# Substitutions in a minibinder against a bacterial death domain-containing protein

The target was a death domain-containing protein from bacteria.

Target sequence: MPAVVVANEWVETARLFGDPENVITDALRNYSIEQCQQRINQAVAQITGYKQQYHCDYKHFHRAIQIDESFLTQIEAQNPLWEEDTMEWEYWLEEQQVWLNRLGDILRR

Starting binder sequence: SDELQKELAEILRSMEDNGNDPESVINVVRFMADNDIEPTDEMRELIEKAAEGADEEDAEFFREFLDRN

Predicted starting complex, target first:
Amino acid sequence: MPAVVVANEWVETARLFGDPENVITDALRNYSIEQCQQRINQAVAQITGYKQQYHCDYKHFHRAIQIDESFLTQIEAQNPLWEEDTMEWEYWLEEQQVWLNRLGDILRR
Amino acid sequence: SDELQKELAEILRSMEDNGNDPESVINVVRFMADNDIEPTDEMRELIEKAAEGADEEDAEFFREFLDRN
Repeated sequence: MPAVVVANEWVETARLFGDPENVITDALRNYSIEQCQQRINQAVAQITGYKQQYHCDYKHFHRAIQIDESFLTQIEAQNPLWEEDTMEWEYWLEEQQVWLNRLGDILRR
Repeated sequence: SDELQKELAEILRSMEDNGNDPESVINVVRFMADNDIEPTDEMRELIEKAAEGADEEDAEFFREFLDRN
């Protein structure tokens, strides 16, 4: 079982608030919850940015670039890096789901 | 649990501040459905709002979730 060493001054600080093991565990849990939320929010901001830039959600964007020649021509004229945006947009959708699942796992503990 | 509902509500609030994108909201709702998490009244309002902007398939999923819970 892996172990992490906590410096004595942090153990003594934790003791001010209660049982050190519980205080430290709760602090790490709260920190982890906040970190998950920040990453979910970051992903949401990126997804929203792409939706605003391309005036559609990813589902429709992905379909439209495959079957709508006029749409693709318009996109290429607006942003020659649209293929990179497609990969990043998909990445952020997946990242949101990953961090949501991780947050859920932490909260169920 | 109450904590899980609280944190998911904060996520949904954040999504509303960022344009209430149905693609993002549906991930939360799917997570809630998969984990048998009941929505709070606030969550219901946020999900209903997202459903207004969603395509027919996603809007139906949102409404079925809300009707079930």

All structures and binding outcomes here were predicted by computation, and none was measured experimentally.

## Round 1: E10Q

Glu10, in the binder's first helix, hydrogen-bonded to target Gln37. Replacing it with glutamine left predicted binding essentially unchanged. Gln10 kept the bond, suggesting that the charge was dispensable. The starting design remained the template, the best design so far and the basis for the next round.

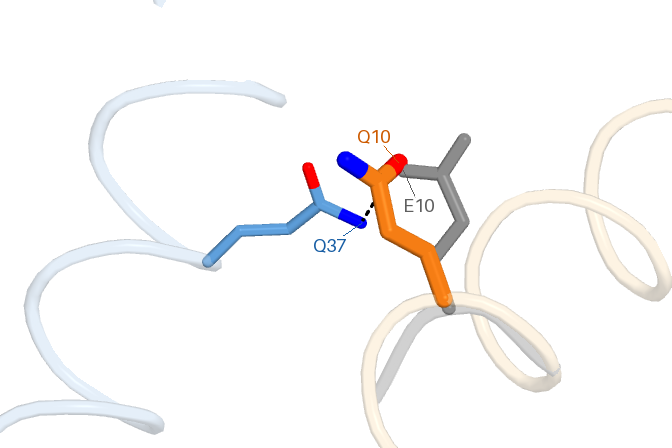
E10Q beside target Gln37, with the old side chain in gray, the new one in orange and target residues in blue. Here and below, any dashes link polar atoms that lie close in one sampled model; only those that persist from model to model count as bonds in the text.

## Round 2: N35H

Asn35, in the binder's second helix, hydrogen-bonded to target Arg108. With histidine there, predicted binding stayed about the same. His35 rested against Arg108, apparently an even trade for the bond, and was not kept.

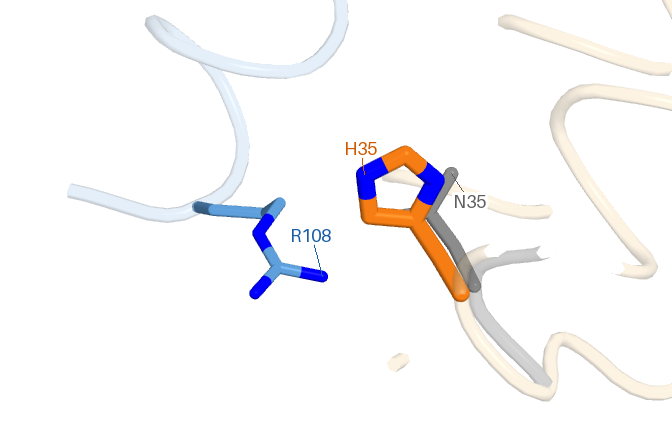
N35H beside target Arg108.

## Round 3: E7D

Binder Glu7, in the first helix, lay against target Ile33 and Leu107 and hydrogen-bonded to Gln37, with backbone bonding as well. Aspartate was computed to be strongly unfavorable. The variant could not be placed reliably on the target and was dropped. Since the charge was preserved, glutamate's extra methylene probably supplied necessary reach and nonpolar surface.

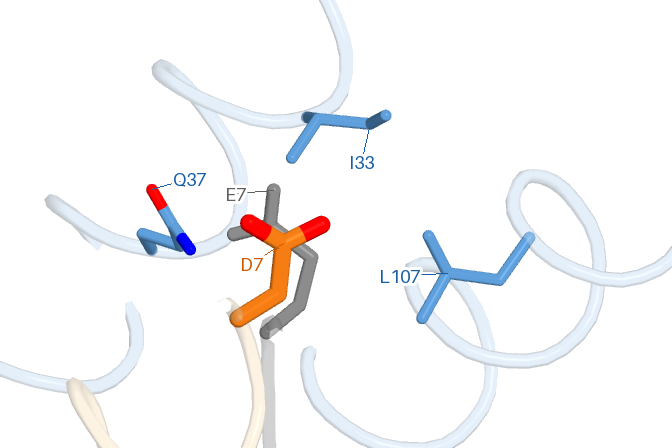
E7D with target Ile33, Gln37 and Leu107.

## Round 4: N27Q

Asn27, in the binder's second helix, hydrogen-bonded to target Gln96. Lengthening it to glutamine greatly improved predicted binding. Gln27 kept that bond, reached the backbone of target Leu93 and Gln97, and packed against Gln96 and Gln97. Binder Ser24 added a backbone hydrogen bond with Gln96, although Glu10 lost its bond to target Gln37. The longer amide likely reached partners that asparagine could not, and this variant became the template.

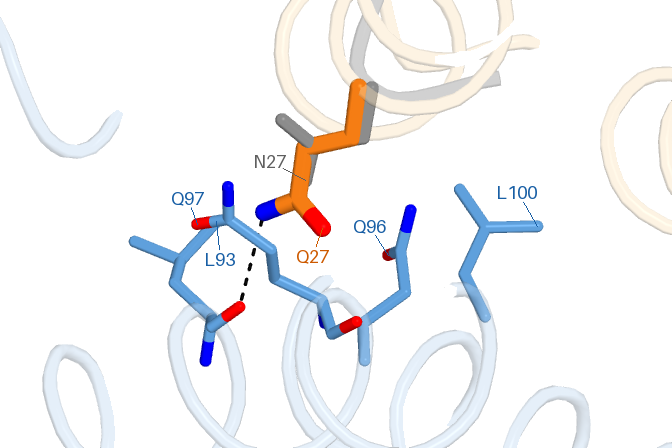
N27Q with target Leu93, Gln96, Gln97 and Leu100.

## Round 5: E7D + D58N

Binder Glu7 touched target Ile33, Gln37 and Leu107, while Asp58, in the binder's fourth helix, formed a salt bridge with target Lys59. Predicted binding fell sharply when both were replaced. No dependable complex emerged, and the pair was discarded. E7D had done the same alone, so the effect of D58N remained unknown.

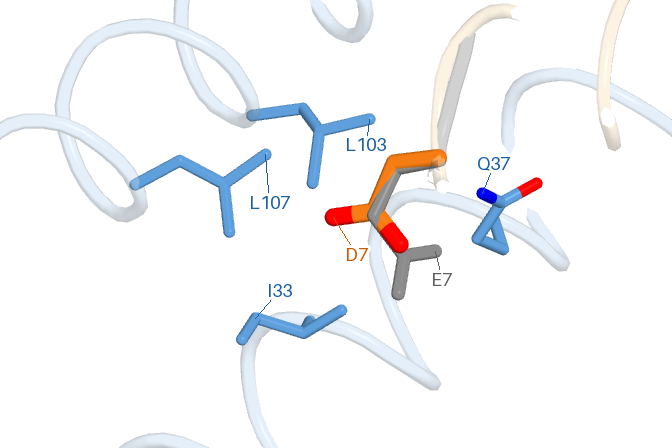
E7D with target Ile33, Gln37, Leu103 and Leu107, the variant overlaid on the template's pose.

## Round 6: E23Q + S24Q

In the binder's second helix, Glu23 hydrogen-bonded to the backbone of target Tyr58 and Lys59 and touched Tyr58 and the like-charged Asp57. Binder Ser24 bonded to target Gln96. The two glutamines were computed to be highly unfavorable and were not kept. Gln23 touched Asp57 and Lys59 without the backbone bonds. Gln24 retained a backbone bond with Gln96, bonded to the backbone of target Val44, and pressed against Val44, Ile47 and Gln96. Crowding at position 24 was plausible, but neither substitution was isolated.

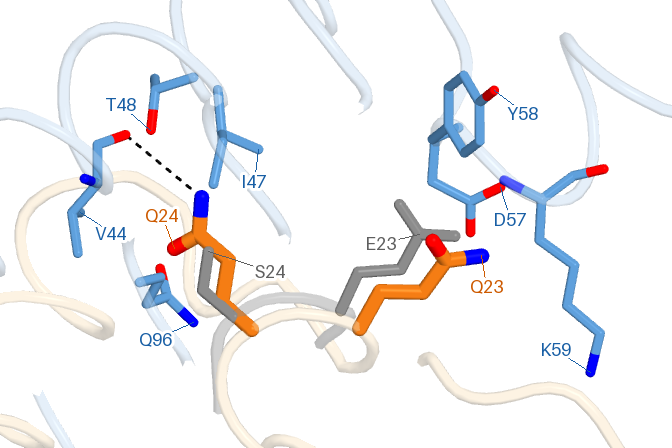
E23Q + S24Q with target Val44, Ile47, Asp57, Tyr58, Lys59 and Gln96.

## Round 7: E7W + F31A

Binder Glu7 sat against target Ile33, Gln37 and Leu107, and Phe31, in the second helix, covered target Leu100 and Gly104. Tryptophan and alanine together greatly reduced predicted binding. The binder's placement became uncertain, and the template stood. Either added bulk at position 7 or lost packing at position 31 could have been responsible.

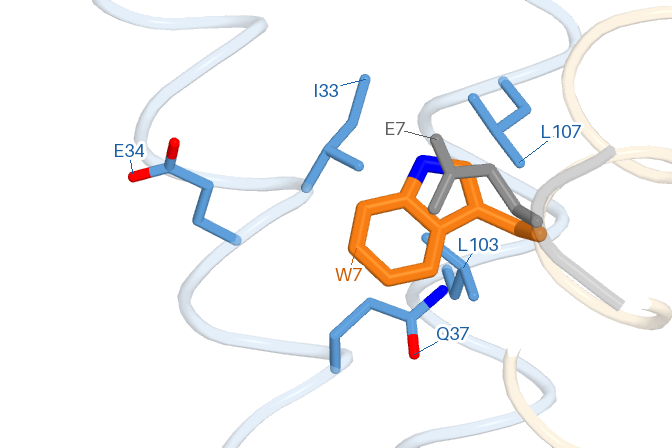
E7W with target Ile33, Glu34, Gln37, Leu103 and Leu107, the variant overlaid on the template's pose.

## Round 8: D21Y

Asp21, in the loop between the binder's first two helices, touched target Lys51 and formed a salt bridge with it. Tyrosine was computed to be very unfavorable and was dropped. Tyr21 made no lasting contact with the target, while binder Ile11's packing and Glu7's backbone bond with target Gln37 disappeared. The ring may have suited the loop poorly, disturbing the first helix as well as removing the charge pair.

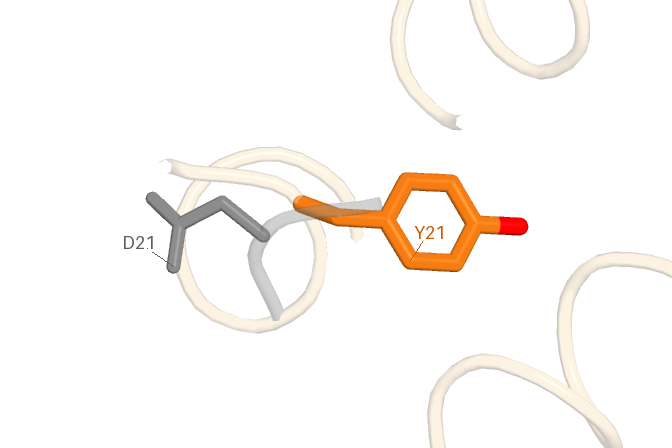
D21Y, with the template overlaid on the variant's pose and no target residue near enough to draw.

## Round 9: E23H + Q27H

Binder Glu23 engaged target Asp57, Tyr58 and Lys59, and Gln27 bonded to target Leu93, Gln96 and Gln97. Histidines at both positions lowered predicted binding substantially. The binder adopted a different pose, with His23 making no persistent contact and His27 lying by target Ile33, Gln37 and Leu107. Losing both sets of polar anchors probably allowed the move, though their shares could not be separated. Neither substitution was kept.

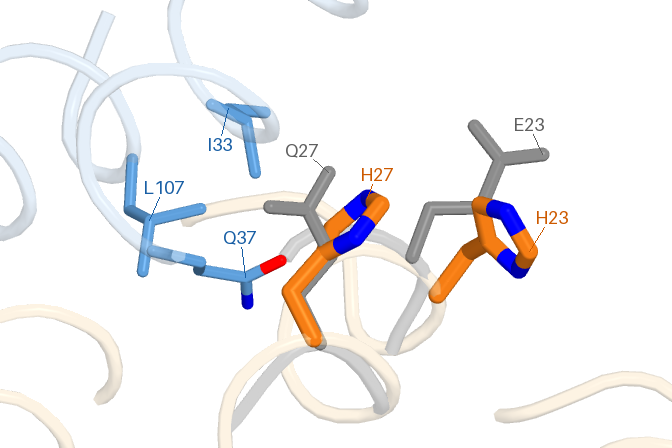
E23H + Q27H with target Ile33, Gln37 and Leu107, the template overlaid on the variant's pose.

## Round 10: Q27F

Binder Gln27 hydrogen-bonded to target Gln96 and the backbone of Leu93 and Gln97. With phenylalanine, predicted binding was much reduced. Phe27 lay instead on target Leu100, Asn101 and Gly104, and binder Glu23 stopped packing against target Asp57 and Tyr58. Nonpolar contact apparently could not replace the amide's hydrogen bonds, so glutamine stayed.

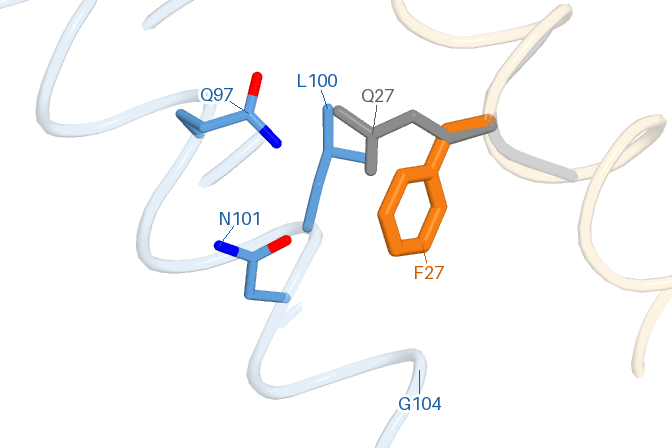
Q27F with target Gln97, Leu100, Asn101 and Gly104, the template overlaid on the variant's pose.

## Round 11: E3M

Glu3, early in the binder's first helix, formed a salt bridge with target Arg29 and touched Leu107. Methionine was computed to be strongly unfavorable and was discarded. Met3 kept only the Leu107 contact. At target Gln37, binder Ile11 lost its packing while Glu10 regained its bond. Leaving Arg29 without a polar partner was the likely cost.

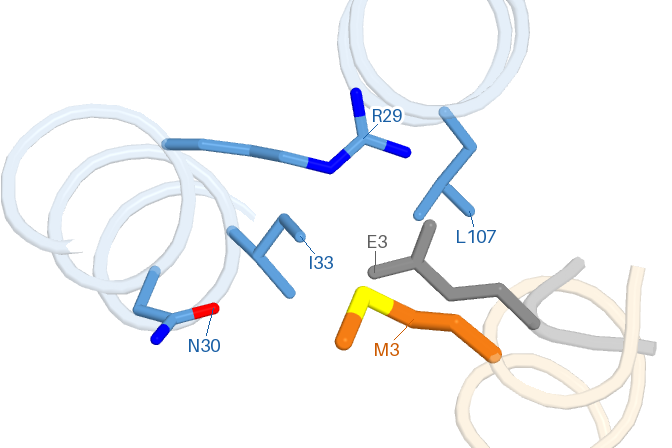
E3M with target Arg29, Asn30, Ile33 and Leu107.

## Round 12: E23K

Binder Glu23 bonded to the backbone of target Tyr58 and Lys59, close to the negative Asp57. Reversing its charge greatly reduced predicted binding. No trustworthy bound arrangement was found, and lysine was dropped. It might have paired with Asp57, but it cannot accept hydrogen bonds and may have been repelled by Lys59.

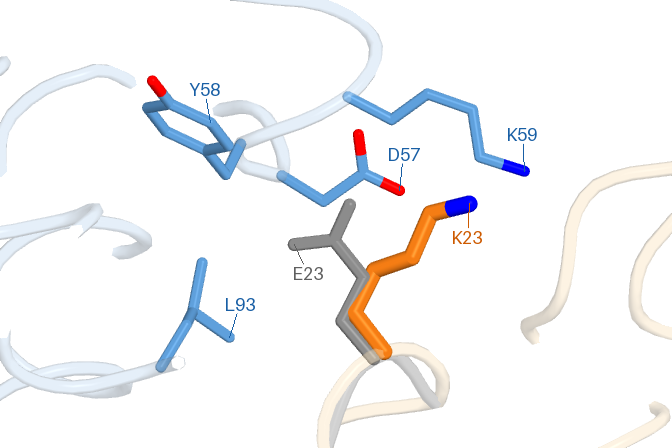
E23K with target Asp57, Tyr58, Lys59 and Leu93, the variant overlaid on the template's pose.

## Round 13: S14Q

Ser14, in the binder's first helix, hydrogen-bonded to target Asn41. Glutamine made little difference to predicted binding. Gln14 touched Asn41 without bonding to it, so the added packing seemingly offset the lost bond. The template was retained.

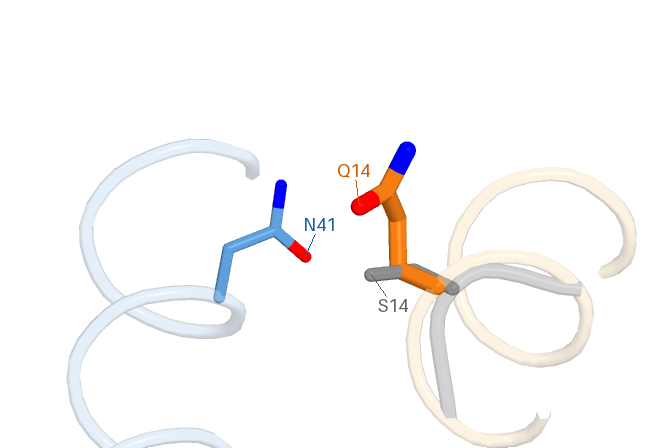
S14Q beside target Asn41.

## Round 14: S14N

Binder Ser14, still bonded to target Asn41, was next replaced with asparagine. This was computed to be favorable. Asn14 both hydrogen-bonded to Asn41 and packed against it, probably because its intermediate length combined what serine and glutamine had offered separately. The variant became the template.

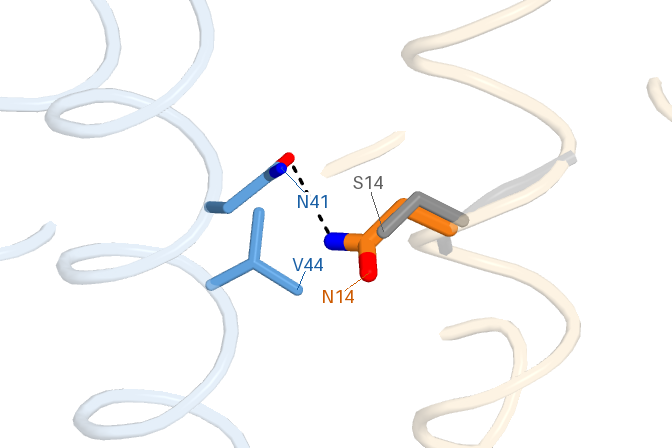
S14N with target Asn41 and Val44.

## Round 15: L8M

Leu8, in the binder's first helix, only grazed target Leu100. Predicted binding was about level with methionine in its place. Met8 made fuller contact with Leu100, and the contacts did not explain why this brought no gain. Leucine stayed.

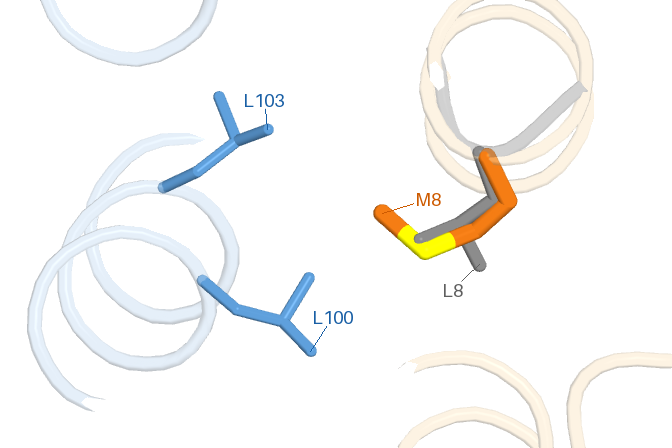
L8M with target Leu100 and Leu103.

## Round 16: L4F + E23Q

Leu4, in the binder's first helix, packed against target Leu107. Binder Glu23 bonded to the backbone of target Tyr58 and Lys59 beside the like-charged Asp57. Together, the substitutions improved predicted binding and were carried into the template. Phe4 spread across target Gly104, Leu107 and Arg108, while Gln23 touched Asp57 and Lys59 without the backbone bonds. Binder Asp21 traded its salt bridge with target Lys51 for packing on Ile47, binder Glu57 paired with Lys59, and Asn14 lost its packing on target Asn41.

Broader aromatic coverage, relief of charge repulsion, or both could explain the gain. E23Q's presence here suggested that S24Q had been the liability in round 6.

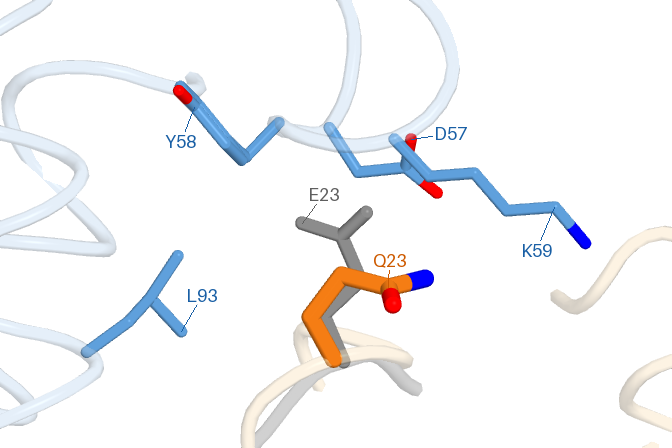
E23Q with target Asp57, Tyr58, Lys59 and Leu93.

## Round 17: I11L + F31I

Ile11, in the binder's first helix, packed against target Gln37 and Ile40, and binder Phe31 covered target Leu100 and Gly104. The pair was computed to be highly unfavorable. It gave no reliable pose and was dropped. Both positions stayed hydrophobic, which suggested that shape mattered at one or both.

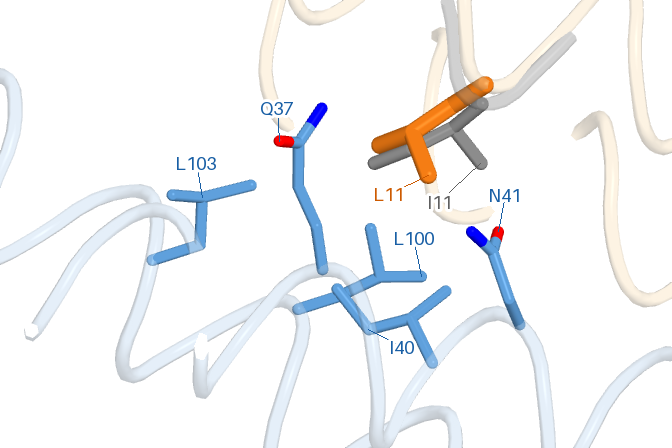
I11L with target Gln37, Ile40, Asn41, Leu100 and Leu103.

## Round 18: E3Q

Binder Glu3 paired with target Arg29 and touched Leu107. Neutralizing it to glutamine left predicted binding roughly unchanged. Gln3 hydrogen-bonded to Arg29 and kept the Leu107 contact, while binder Gln23 gained a bond to target Asp57. Set beside E3M, this implied that Arg29 needed a polar partner but not necessarily a charged one. The template kept glutamate.

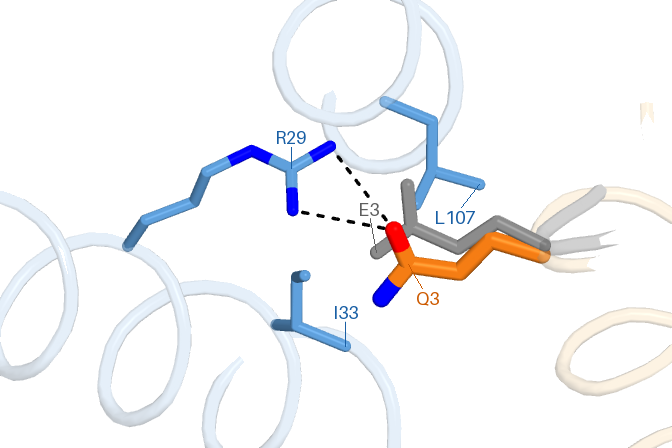
E3Q with target Arg29, Ile33 and Leu107.

## Round 19: F31N

Binder Phe31 lay over target Leu100 and Gly104. Asparagine reduced predicted binding severely, left the binder's position unresolved and was not kept. Glycine's lack of a side chain leaves room for a flat ring against the helix, which a small polar residue probably could not fill. That reading also fitted the pairs containing F31A and F31I.

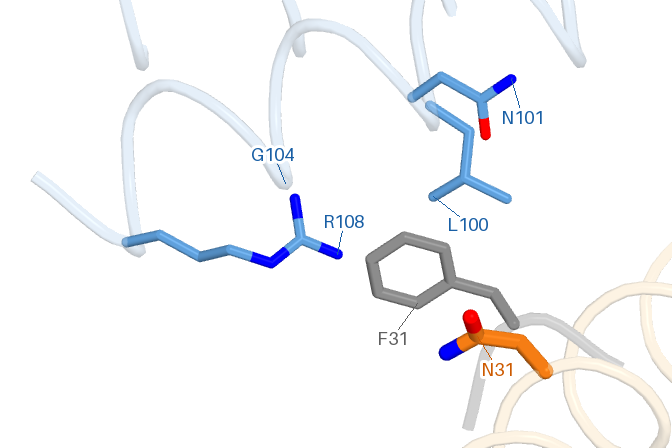
F31N with target Leu100, Asn101, Gly104 and Arg108, the variant overlaid on the template's pose.

## The final design

The best design came from round 16 and carried L4F + S14N + E23Q + N27Q. Its predicted binding was far better than the starting design's, and its interface was modelled with confidence.

Final binder sequence: SDEFQKELAEILRNMEDNGNDPQSVIQVVRFMADNDIEPTDEMRELIEKAAEGADEEDAEFFREFLDRN

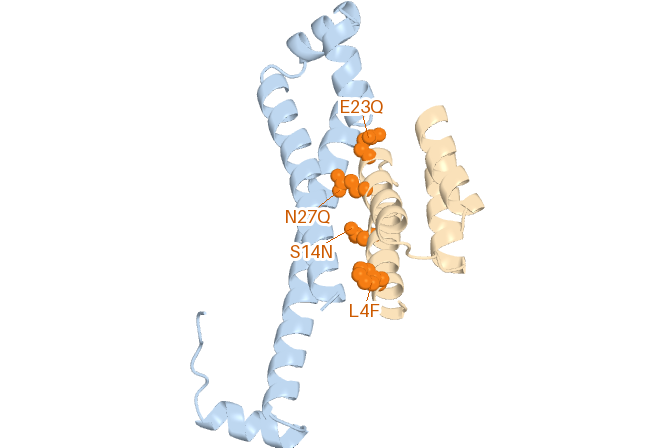
The final complex, with the target in pale blue, the binder in pale orange and side chains that differ from the start as orange spheres.

## What the predictions favored

Along the binder's first helix, the predictions favored glutamate or glutamine at position 3 for target Arg29, full-length Glu7 for target Ile33, Gln37 and Leu107, and Asn14 for target Asn41. In the second helix, they favored Gln27, whose long amide reached target Gln96 and the nearby backbone, and the ring of Phe31 over target Leu100 and Gly104. Phe4 and neutral Gln23 were favorable as a pair. Binder Asp21 was best retained beside target Lys51. Ile11 and Ser24 were also safest left alone, although each was changed only in combination.

The predictions disfavored shortening binder Glu7, replacing Phe31, placing lysine at position 23 or tyrosine at position 21, and exchanging the polar groups at positions 3 and 27 for hydrophobic ones. Positions 8, 10 and 35 tolerated the substitutions tried without benefit. Overall, predicted binding gained most clearly when a side chain's length let it add packing while keeping its hydrogen bonds.